Nanobody mutations against a Rhizobium AraC-type arabinose-binding/dimerisation domain-containing protein

Target, the AraC-type arabinose-binding/dimerisation domain-containing protein from Rhizobium: MFGPMREYLRIPIRVEVVRADEIISASGERWDSVPHWAVECYGHGQMVVAETGVTLFNGSEALRAQPGDFVVRDHKGAFSVYDQTAFDQSFMPAHSAEVYKLHAA

Starting nanobody, numbered sequentially along the chain: DVQLVESGGGLVQPGGSLRLSCAASGFTSSTLMLGWFRQAPGKEREFIGAIDVSSGRTWYAYSEKGRFTISRDNSKNTLYLQMNSLRPEDTAVYYCAAISSRPGSRRLTFYWGQGTLVTVSS

Folding the sequences together gives this model.
């Protein structure tokens, strides 16, 4: 049972992001240009990289990131995939949030 | 319906070789890849390698590169896994999978076979 409405803001949670295009470009000889976790996923058999996209295996699931998509890794290590529009509606740069607060005051 | 039946598992000595087969049927245009996975007791299911249905290109888990080879007989819709230089740590249930896209989703659908046991032991 709830008393009067109380308003709270959800604490923002940082995530790690890489574009599928960067992983695809790196897949031959340039793994140093992508986040270390992506290299680890590839090495542990959690990631398959093709010209047409990146496939990520996560427990009993798999996700497909097409060129132009964003691969997001949350604080628990779970993956999700967003197209450009969904990404822009769902995430902001952590640096920009801190800079905005300093300047907007 | 997608159906997958693995065969060829059994007992093999360390250093030996074994070839697994997967008879696969019922594919649609949404089937992107055919793959091999394994699950050792008490561990999560582990990706071994896959073949892209449209291009025929193969990919392997980095740790398995060089010992295992995936091939496909398109005329029989059969996927193979050739395993060489087997070690006791390769003991697991080996699964064939068809991996298909879903309309409007970035999540893929897995269709699994029943698995075939490989035991590497003296």
């Amino acid at each position: 049972m709830f008393g009067p409405m109380r308003e709270y803001l959800r604490i923002p949670i940082r995530v790690e992001v890489v574009r599928a295009d960067e992983i695809i470009s790196a897949s031959g000889e340039r793994w140093d240009s992508v986040p270390h976790w992506a290299v680890e996923c590839y090495g542990h058999g959690q990631m398959v990289v093709a010209e047409t996209g990146v496939t990520l295996f996560n427990g009993s699931e798999a996700l497909r990131a097409q060129p132009g998509d964003f691969v997001v890794r949350d604080h628990k290590g779970a993956f999700s995939v967003y197209d450009q529009t969904a990404f822009d509606q769902s995430f902001m740069p952590a640096h920009s949030a801190e800079v905005y607060k300093l300047h907007a005051a | 319906d997608v159906q997958l039946v693995e065969s060829g598992g059994g007992l093999v000595q360390p250093g030996g070789s074994l070839r697994l087969s997967c008879a696969a049927s019922g594919f649609t245009s949404s089937t992107l890849m055919l793959g091999w996975f394994r699950q050792a007791p008490g561990k999560e299911r582990e990706f071994i390698g896959a073949i892209d249905v449209s291009s025929g290109r193969t990919w392997y888990a980095y740790s398995e590169k060089g010992r295992f080879t995936i091939s496909r007989d398109n005329s029989k819709n059969t996927l193979y896994l050739q395993m060489n230089s087997l070690r006791p740590e390769d003991t697991a249930v080996y699964y064939c999978a068809a991996i298909s896209s879903r309309p409007g989703s970035r999540r893929l659908t897995f269709y699994w076979g029943q698995g075939t046991l490989v035991t590497v032991s003296s």

All structures and binding outcomes here are predictions from computed models of the complex, not measurements.

1. The first candidate makes two mutations in the binder's CDR3 loop, Arg107 to Leu and Leu108 to Arg. In the starting design, the initial reference for comparison, Arg107 forms a salt bridge with target Glu61 and touches Leu63, while binder Leu108 lies against target Ala62 and Arg64 and shares a backbone hydrogen bond with Ala62. Would this swap hurt the binder's grip? Prediction: Yes, it would weaken binding greatly. No reliable binding position emerges. Losing the salt bridge or placing a positive charge near target Arg64 could each be responsible.

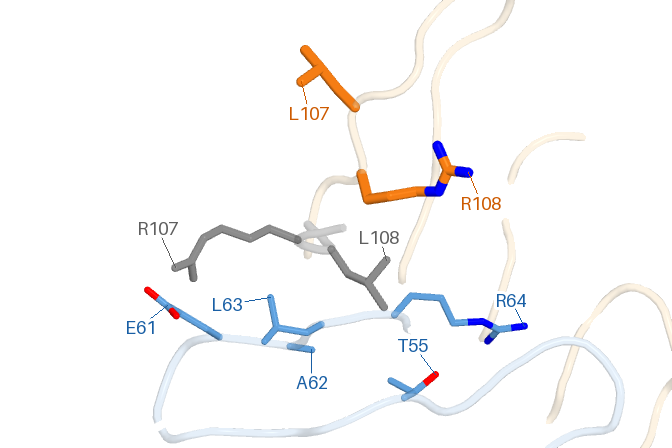
Arg107 to Leu and Leu108 to Arg, overlaid on the earlier pose, with old side chains gray, new ones orange and target Thr55, Glu61, Ala62, Leu63 and Arg64 blue. Throughout, dashed lines are the polar contacts of just the one model drawn; the description keeps to bonds found in a majority of the models.

2. This candidate combines Arg106 to Phe with Leu108 to Thr in CDR3. Binder Arg106 makes a backbone hydrogen bond with target Arg64, forms a salt bridge with Asp69 and touches Val81; binder Leu108 rests against target Ala62 and Arg64. Is the pair harmful or helpful to the complex? Prediction: Very harmful. The binder cannot be placed with confidence. One mutation removes a charge and the other shortens a hydrophobic side chain, and their effects cannot be separated.

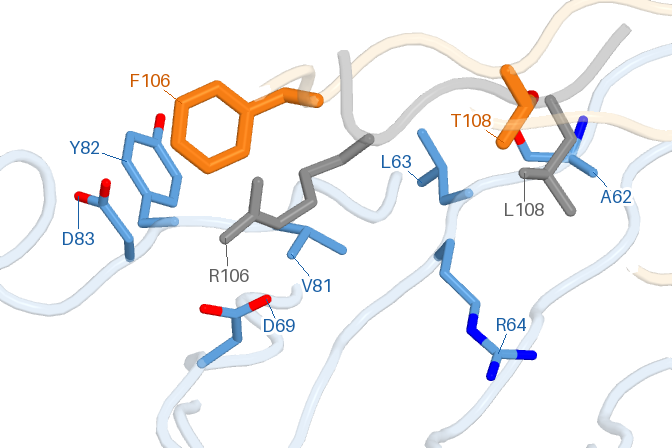
Arg106 to Phe and Leu108 to Thr, with target residues including Ala62, Arg64, Asp69 and Val81.

3. Phe110 to Asn replaces a CDR3 ring that lies against target Phe57, Glu61 and Ala62. Compared with the reference, has binding improved? Prediction: No, binding has declined. The model is too uncertain to show new contacts, but a small polar amide is probably a poor substitute for an aromatic ring beside target Phe57.

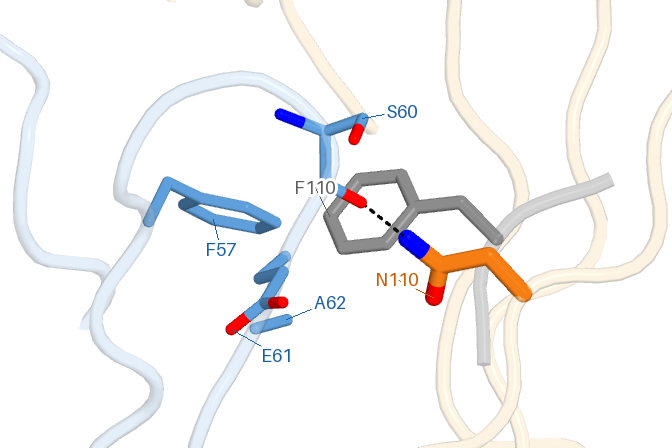
Phe110 to Asn, with target Phe57, Ser60, Glu61 and Ala62.

4. Leu108 to Asp changes the binder side chain that covers target Ala62 and Arg64. Would this candidate bind more weakly than the reference, or more strongly? Prediction: Much more weakly, most likely. No dependable pose is found. Although Asp could in principle pair with target Arg64, the result suggests that this spot prefers nonpolar contact with the alanine methyl group and the arginine's carbon chain.

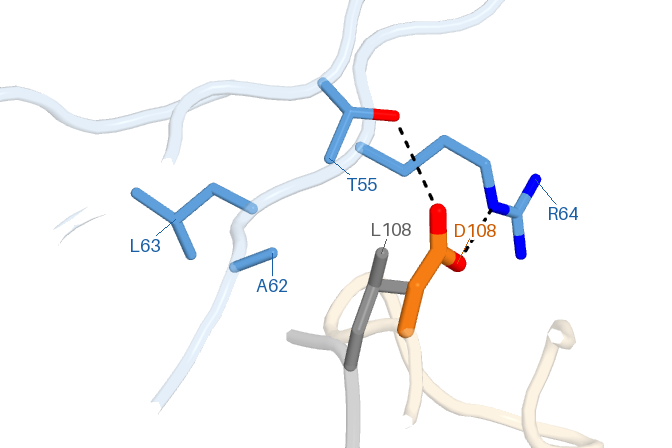
Leu108 to Asp, with target Thr55, Ala62, Leu63 and Arg64.

5. Arg106 to His alters the CDR3 residue that pairs with target Asp69, touches Val81 and bonds to the backbone of Arg64. Would it loosen the binder's hold? Prediction: No, it would improve it. His106 gives up the salt bridge, keeps the other contacts and adds a hydrogen bond to the backbone of target Arg64. Binder framework residue Tyr62 also gains contact with target His44. The compact ring, able both to pack and to hydrogen-bond, may fit here better than a long, flexible arginine. This candidate becomes the reference.

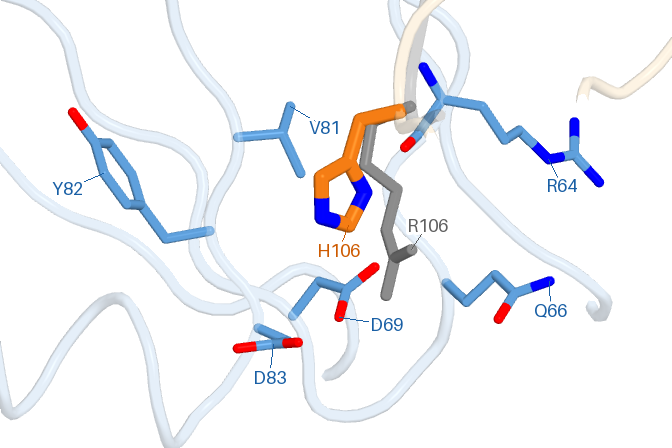
Arg106 to His, with target Arg64, Gln66, Asp69, Val81, Tyr82 and Asp83.

6. Leu108 to Val shortens the binder side chain lying on target Ala62 and Arg64 while keeping it hydrophobic. Is this harmful or helpful? Prediction: Very harmful. The model gives no trustworthy arrangement of the two proteins. Hydrophobicity alone appears insufficient: valine branches closer to the backbone and probably lacks the reach and shape that let leucine cover this target strand.

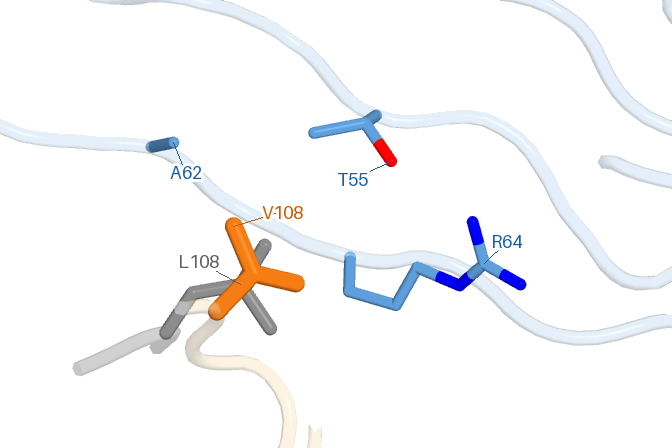
Leu108 to Val, with target Thr55, Ala62 and Arg64.

7. Arg107 to Leu comes with Phe110 to Ala. Binder Arg107 pairs with target Glu61 and touches Leu63, and binder Phe110 now meets target Phe57, Ser60, Glu61 and Ala62. Does this version improve on the reference? Prediction: No, binding declines sharply. The binder's placement is unresolved. Both a charged partner and a broad aromatic surface are removed, and either loss or both could account for the decline.

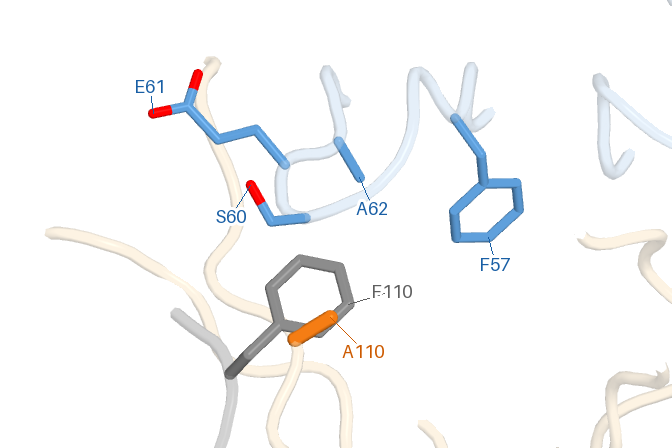
Phe110 to Ala, with target Phe57, Ser60, Glu61 and Ala62.

8. This candidate pairs Ile99 to Tyr with Phe110 to Asn. Both original CDR3 residues touch target Phe57, and Phe110 also spans target Ser60 through Ala62. Would binding be weaker or stronger? Prediction: Probably neither; roughly equal. Tyr99 contacts target Phe57, Ser60 and Ala62, and both new residues hydrogen-bond to the Ser60 backbone, while binder Tyr62 leaves target His44. Since Asn110 alone is unfavorable in the starting design, the tyrosine may be standing in for the missing ring. Neither mutation is carried forward.

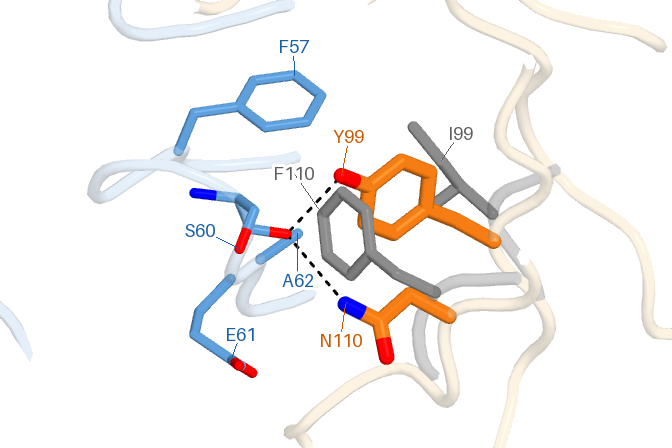
Ile99 to Tyr and Phe110 to Asn, with target Phe57, Ser60, Glu61 and Ala62.

9. Arg57 to Tyr, in CDR2, accompanies Leu108 to Val. Binder Arg57 only grazes target Tyr42 and Val49, whereas binder Leu108 sits against target Ala62 and Arg64. Would the pair hurt the binder's grip? Prediction: Yes, it would weaken binding greatly. No convincing pose emerges. Val108 alone causes a large decline, so it is enough to explain this one, and Tyr57 offers no rescue.

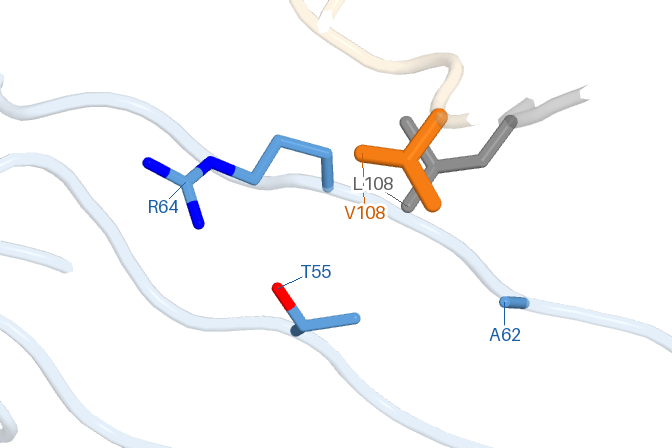
Leu108 to Val, shown with target Thr55, Ala62 and Arg64.

10. Ser29 to Pro in CDR1 and Thr109 to Ile in CDR3 change two binder residues that have no consistent contact with the target. Are they harmful or helpful? Prediction: Neither; roughly neutral. The new residues also stay out of regular contact, which probably explains the tolerance, although binder Leu32 loses touch with target Arg64. The reference is unchanged.

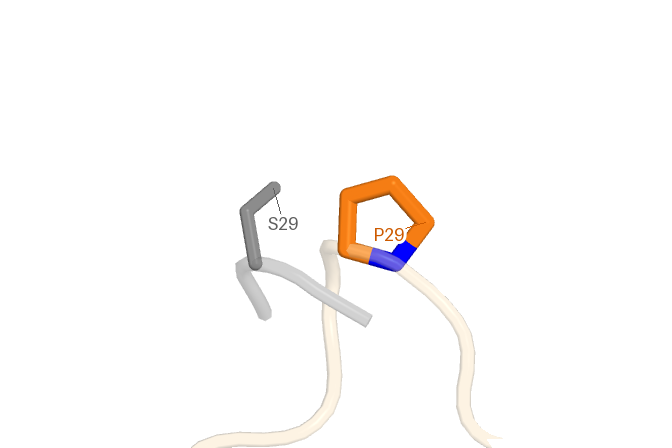
Ser29 to Pro, with no target residue near enough to draw.

11. Met33 to Tyr in CDR1 is combined with Thr109 to Gln in CDR3. Binder Met33 lies against target Val48, Thr55 and Phe57, while binder Thr109 has no lasting partner on the target. Has binding improved over the reference? Prediction: Yes, by a large margin. Tyr33 keeps contact with target Thr55 and Phe57 and hydrogen-bonds to Thr55 and Arg64; Gln109 remains unengaged. In CDR2, binder Trp59 trades contact with target Val49 for Phe57. A ring tipped with a hydroxyl plausibly suits this partly aromatic, partly polar patch, though this candidate alone cannot assign the credit. Both mutations join His106 in the new reference.

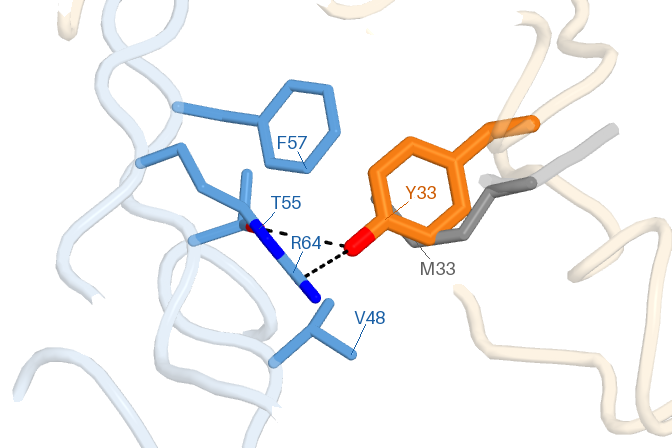
Met33 to Tyr, with target Val48, Thr55, Phe57 and Arg64.

12. Ile99 to Thr puts a smaller, more polar residue where the binder's isoleucine touches target Phe57. Would this bind more weakly than the reference, or more strongly? Prediction: More weakly, most likely. Thr99 makes no persistent contact with the target, suggesting that this position needs enough nonpolar bulk to reach the Phe57 ring.

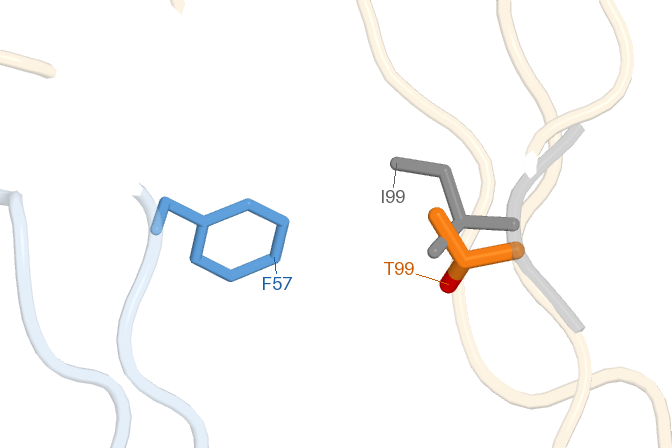
Ile99 to Thr, with target Phe57.

13. Phe110 to Leu exchanges the binder ring that spans target Phe57, Ser60, Glu61 and Ala62 for an aliphatic side chain. Would it hurt the binder's grip? Prediction: Yes, it would weaken binding. Leu110 retains target Glu61 and Ala62 but misses Phe57 and Ser60, and binder Leu32 loses contact with target Arg64. Leucine seems unable to cover as much of this surface as a flat ring does.

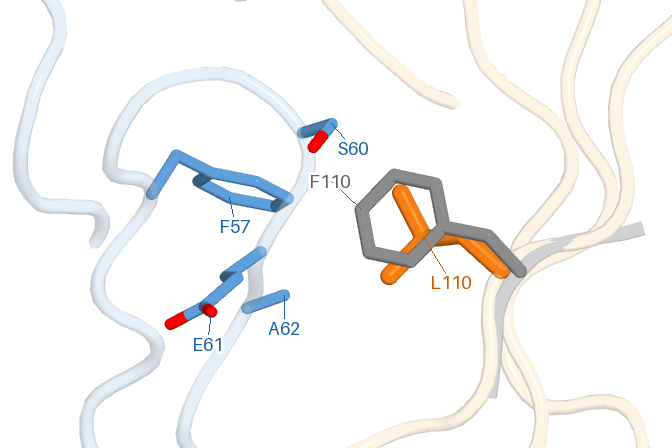
Phe110 to Leu, with target Phe57, Ser60, Glu61 and Ala62.

14. Thr58 to Ala trims a CDR2 residue that has no regular contact with the target. Is it harmful or helpful to the complex? Prediction: Neither; roughly neutral. Ala58 is just as uninvolved, so this side chain probably contributes little, despite being next to binder Trp59. The reference keeps Thr58.

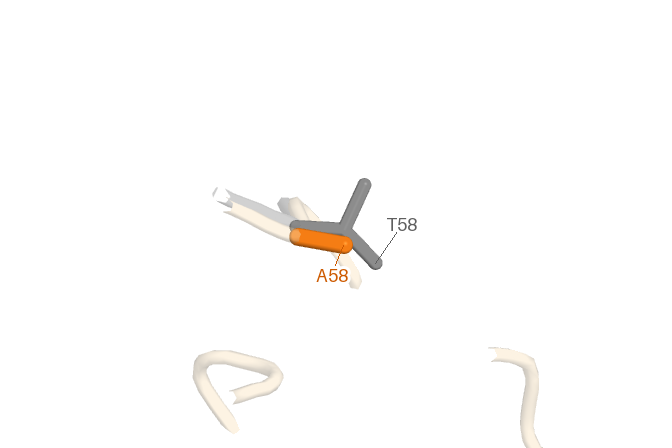
Thr58 to Ala, with no target residue close enough to show.

15. Ile99 to Leu is paired with Leu108 to Asp. Binder Ile99 touches target Phe57, and binder Leu108 lies along target Ala62 and Arg64. Does this version bind better than the reference? Prediction: No, binding declines steeply. The complex is too uncertain for new contacts to be read. Asp108 is very unfavorable by itself in the starting design and is the likely cause, leaving the effect of Leu99 unknown.

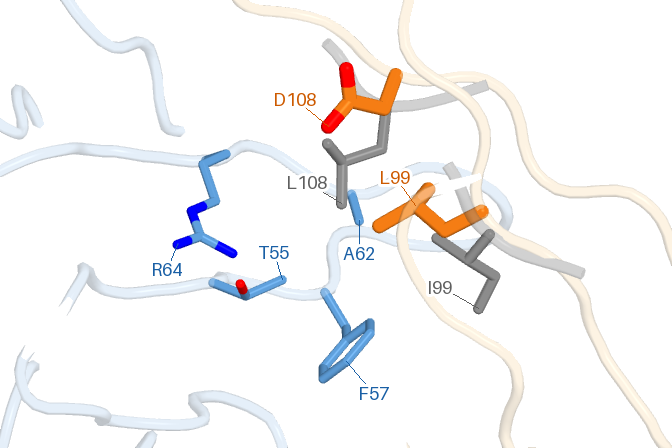
Ile99 to Leu and Leu108 to Asp, with target Thr55, Phe57, Ala62 and Arg64.

16. Phe110 to His places a smaller, polar ring where the binder meets target Phe57 and Ser60 through Ala62. Would binding be weaker or stronger? Prediction: Weaker, most likely. His110 still touches target Ser60, Glu61 and Ala62 and adds a hydrogen bond to the Ser60 backbone, but neither it nor binder Ile99 now contacts target Phe57. The new bond apparently does not repay the lost hydrophobic packing.

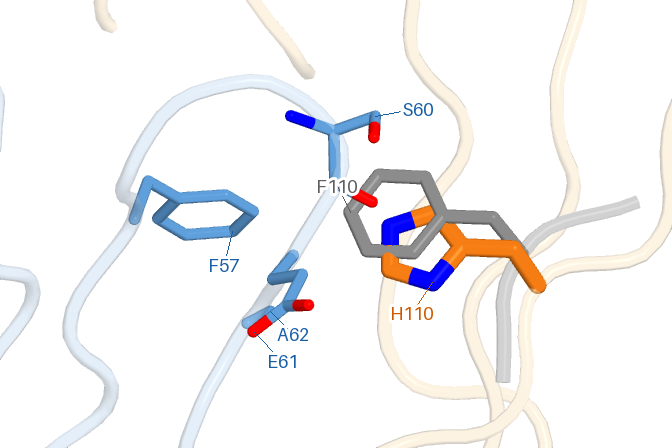
Phe110 to His, with target Phe57, Ser60, Glu61 and Ala62.

17. Tyr33 to Leu changes the CDR1 residue that hydrogen-bonds to target Thr55 and Arg64 and rests against Thr55 and Phe57. Would it loosen the binder's hold? Prediction: Yes, greatly. Leu33 touches only target Thr55. Binder Trp59 returns from target Phe57 to Val49, and binder framework residues Phe37 and Phe47 pick up target Phe57 and Gly45, respectively. Because Gln109 is still present, this result supports the tyrosine, with its ring and hydroxyl, as the main source of the gain in candidate 11.

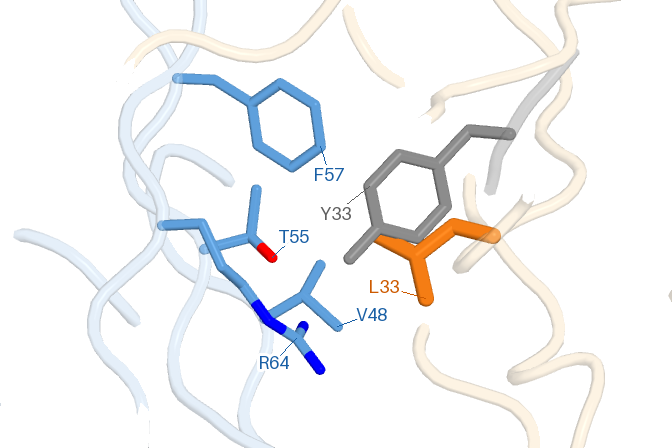
Tyr33 to Leu, with target Val48, Thr55, Phe57 and Arg64.

18. Phe110 to Gln substitutes a flexible amide for the binder ring lying on target Phe57, Ser60, Glu61 and Ala62. Is it harmful or helpful? Prediction: Very harmful. Gln110 hydrogen-bonds to the backbone of target Ser60 and Glu61 and touches Ala62, and the binder settles in a different position. Binder Trp59 loses target Phe57 and binder Trp112 loses target Ser60, while binder Phe47 gains target Gly45. This wider rearrangement may explain why glutamine costs more than leucine or histidine.

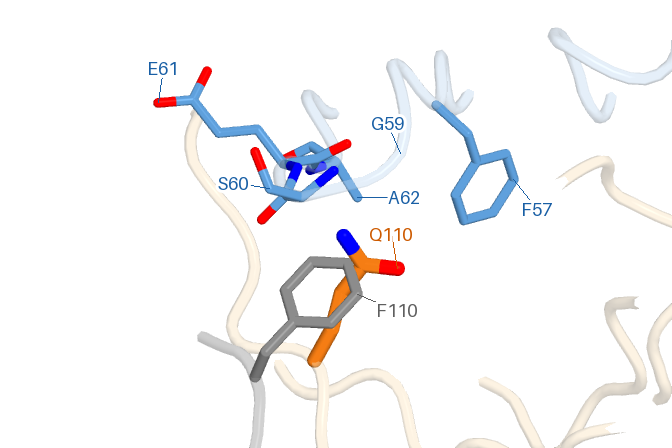
Phe110 to Gln, with target Phe57, Gly59, Ser60, Glu61 and Ala62.

19. Phe110 to Thr brings a short, branched side chain to the binder position that contacts target Phe57 and Ser60 through Ala62. Compared with the reference, has binding improved? Prediction: No, binding has declined. Thr110 only brushes target Ser60, and binder Leu32 parts from target Arg64. Threonine is probably too small to fill the space left by the ring.

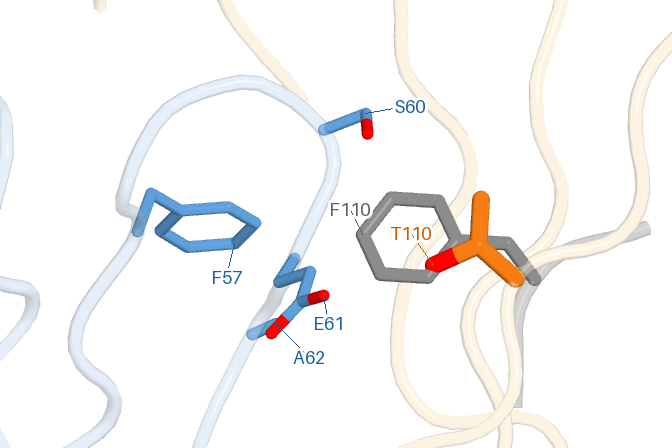
Phe110 to Thr, with target Phe57, Ser60, Glu61 and Ala62.

The best design overall is candidate 11, which carries Met33 to Tyr, Arg106 to His and Thr109 to Gln. It is predicted to bind far better than the starting nanobody, with moderate confidence in the modelled interface.

Final nanobody: DVQLVESGGGLVQPGGSLRLSCAASGFTSSTLYLGWFRQAPGKEREFIGAIDVSSGRTWYAYSEKGRFTISRDNSKNTLYLQMNSLRPEDTAVYYCAAISSRPGSHRLQFYWGQGTLVTVSS

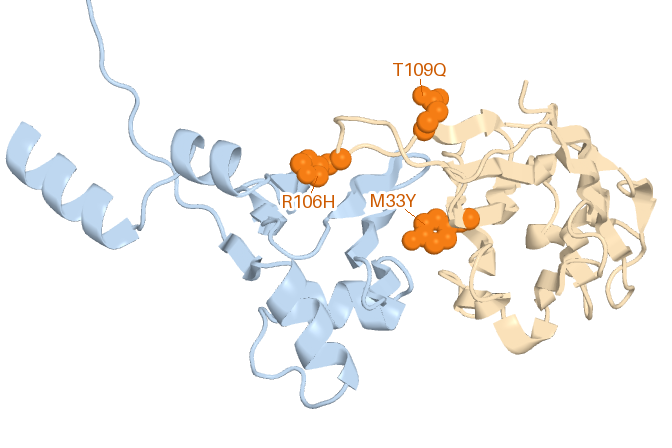
The whole final complex, with the target pale blue, the binder pale orange and the side chains that differ from the start as orange spheres.

The predictions favor a binder that surrounds target Phe57 with nonpolar surface and follows the target from Ser60 to Arg64, making backbone hydrogen bonds to Ala62 and Arg64. Binder positions 33, 99, 106, 108 and 110 carry this interface, supported by Leu32, Trp59 and Trp112.

At binder position 33 they favor tyrosine, which meets target Phe57 while hydrogen-bonding to Thr55 and Arg64. Position 106 does better with histidine than arginine; in the final model it bonds to target Asp69 and the Arg64 backbone and lies against Val81 and Tyr82. Position 108 calls for leucine's length and shape, position 99 for a hydrophobic side chain that reaches target Phe57, and position 110 for phenylalanine. Keeping binder Arg107 is prudent, although it is never mutated alone and is not among the final model's main contacts.

The predictions argue against shortening or charging binder Leu108, shrinking Ile99 to a polar residue, or giving up the ring and hydroxyl of Tyr33. They also disfavor trading the Phe110 ring for hydrogen bonds to the target backbone, an exchange that breaks even only alongside Tyr99. Binder positions 29, 58 and 109 appear to tolerate the mutations tried, with no clear benefit of their own to predicted binding.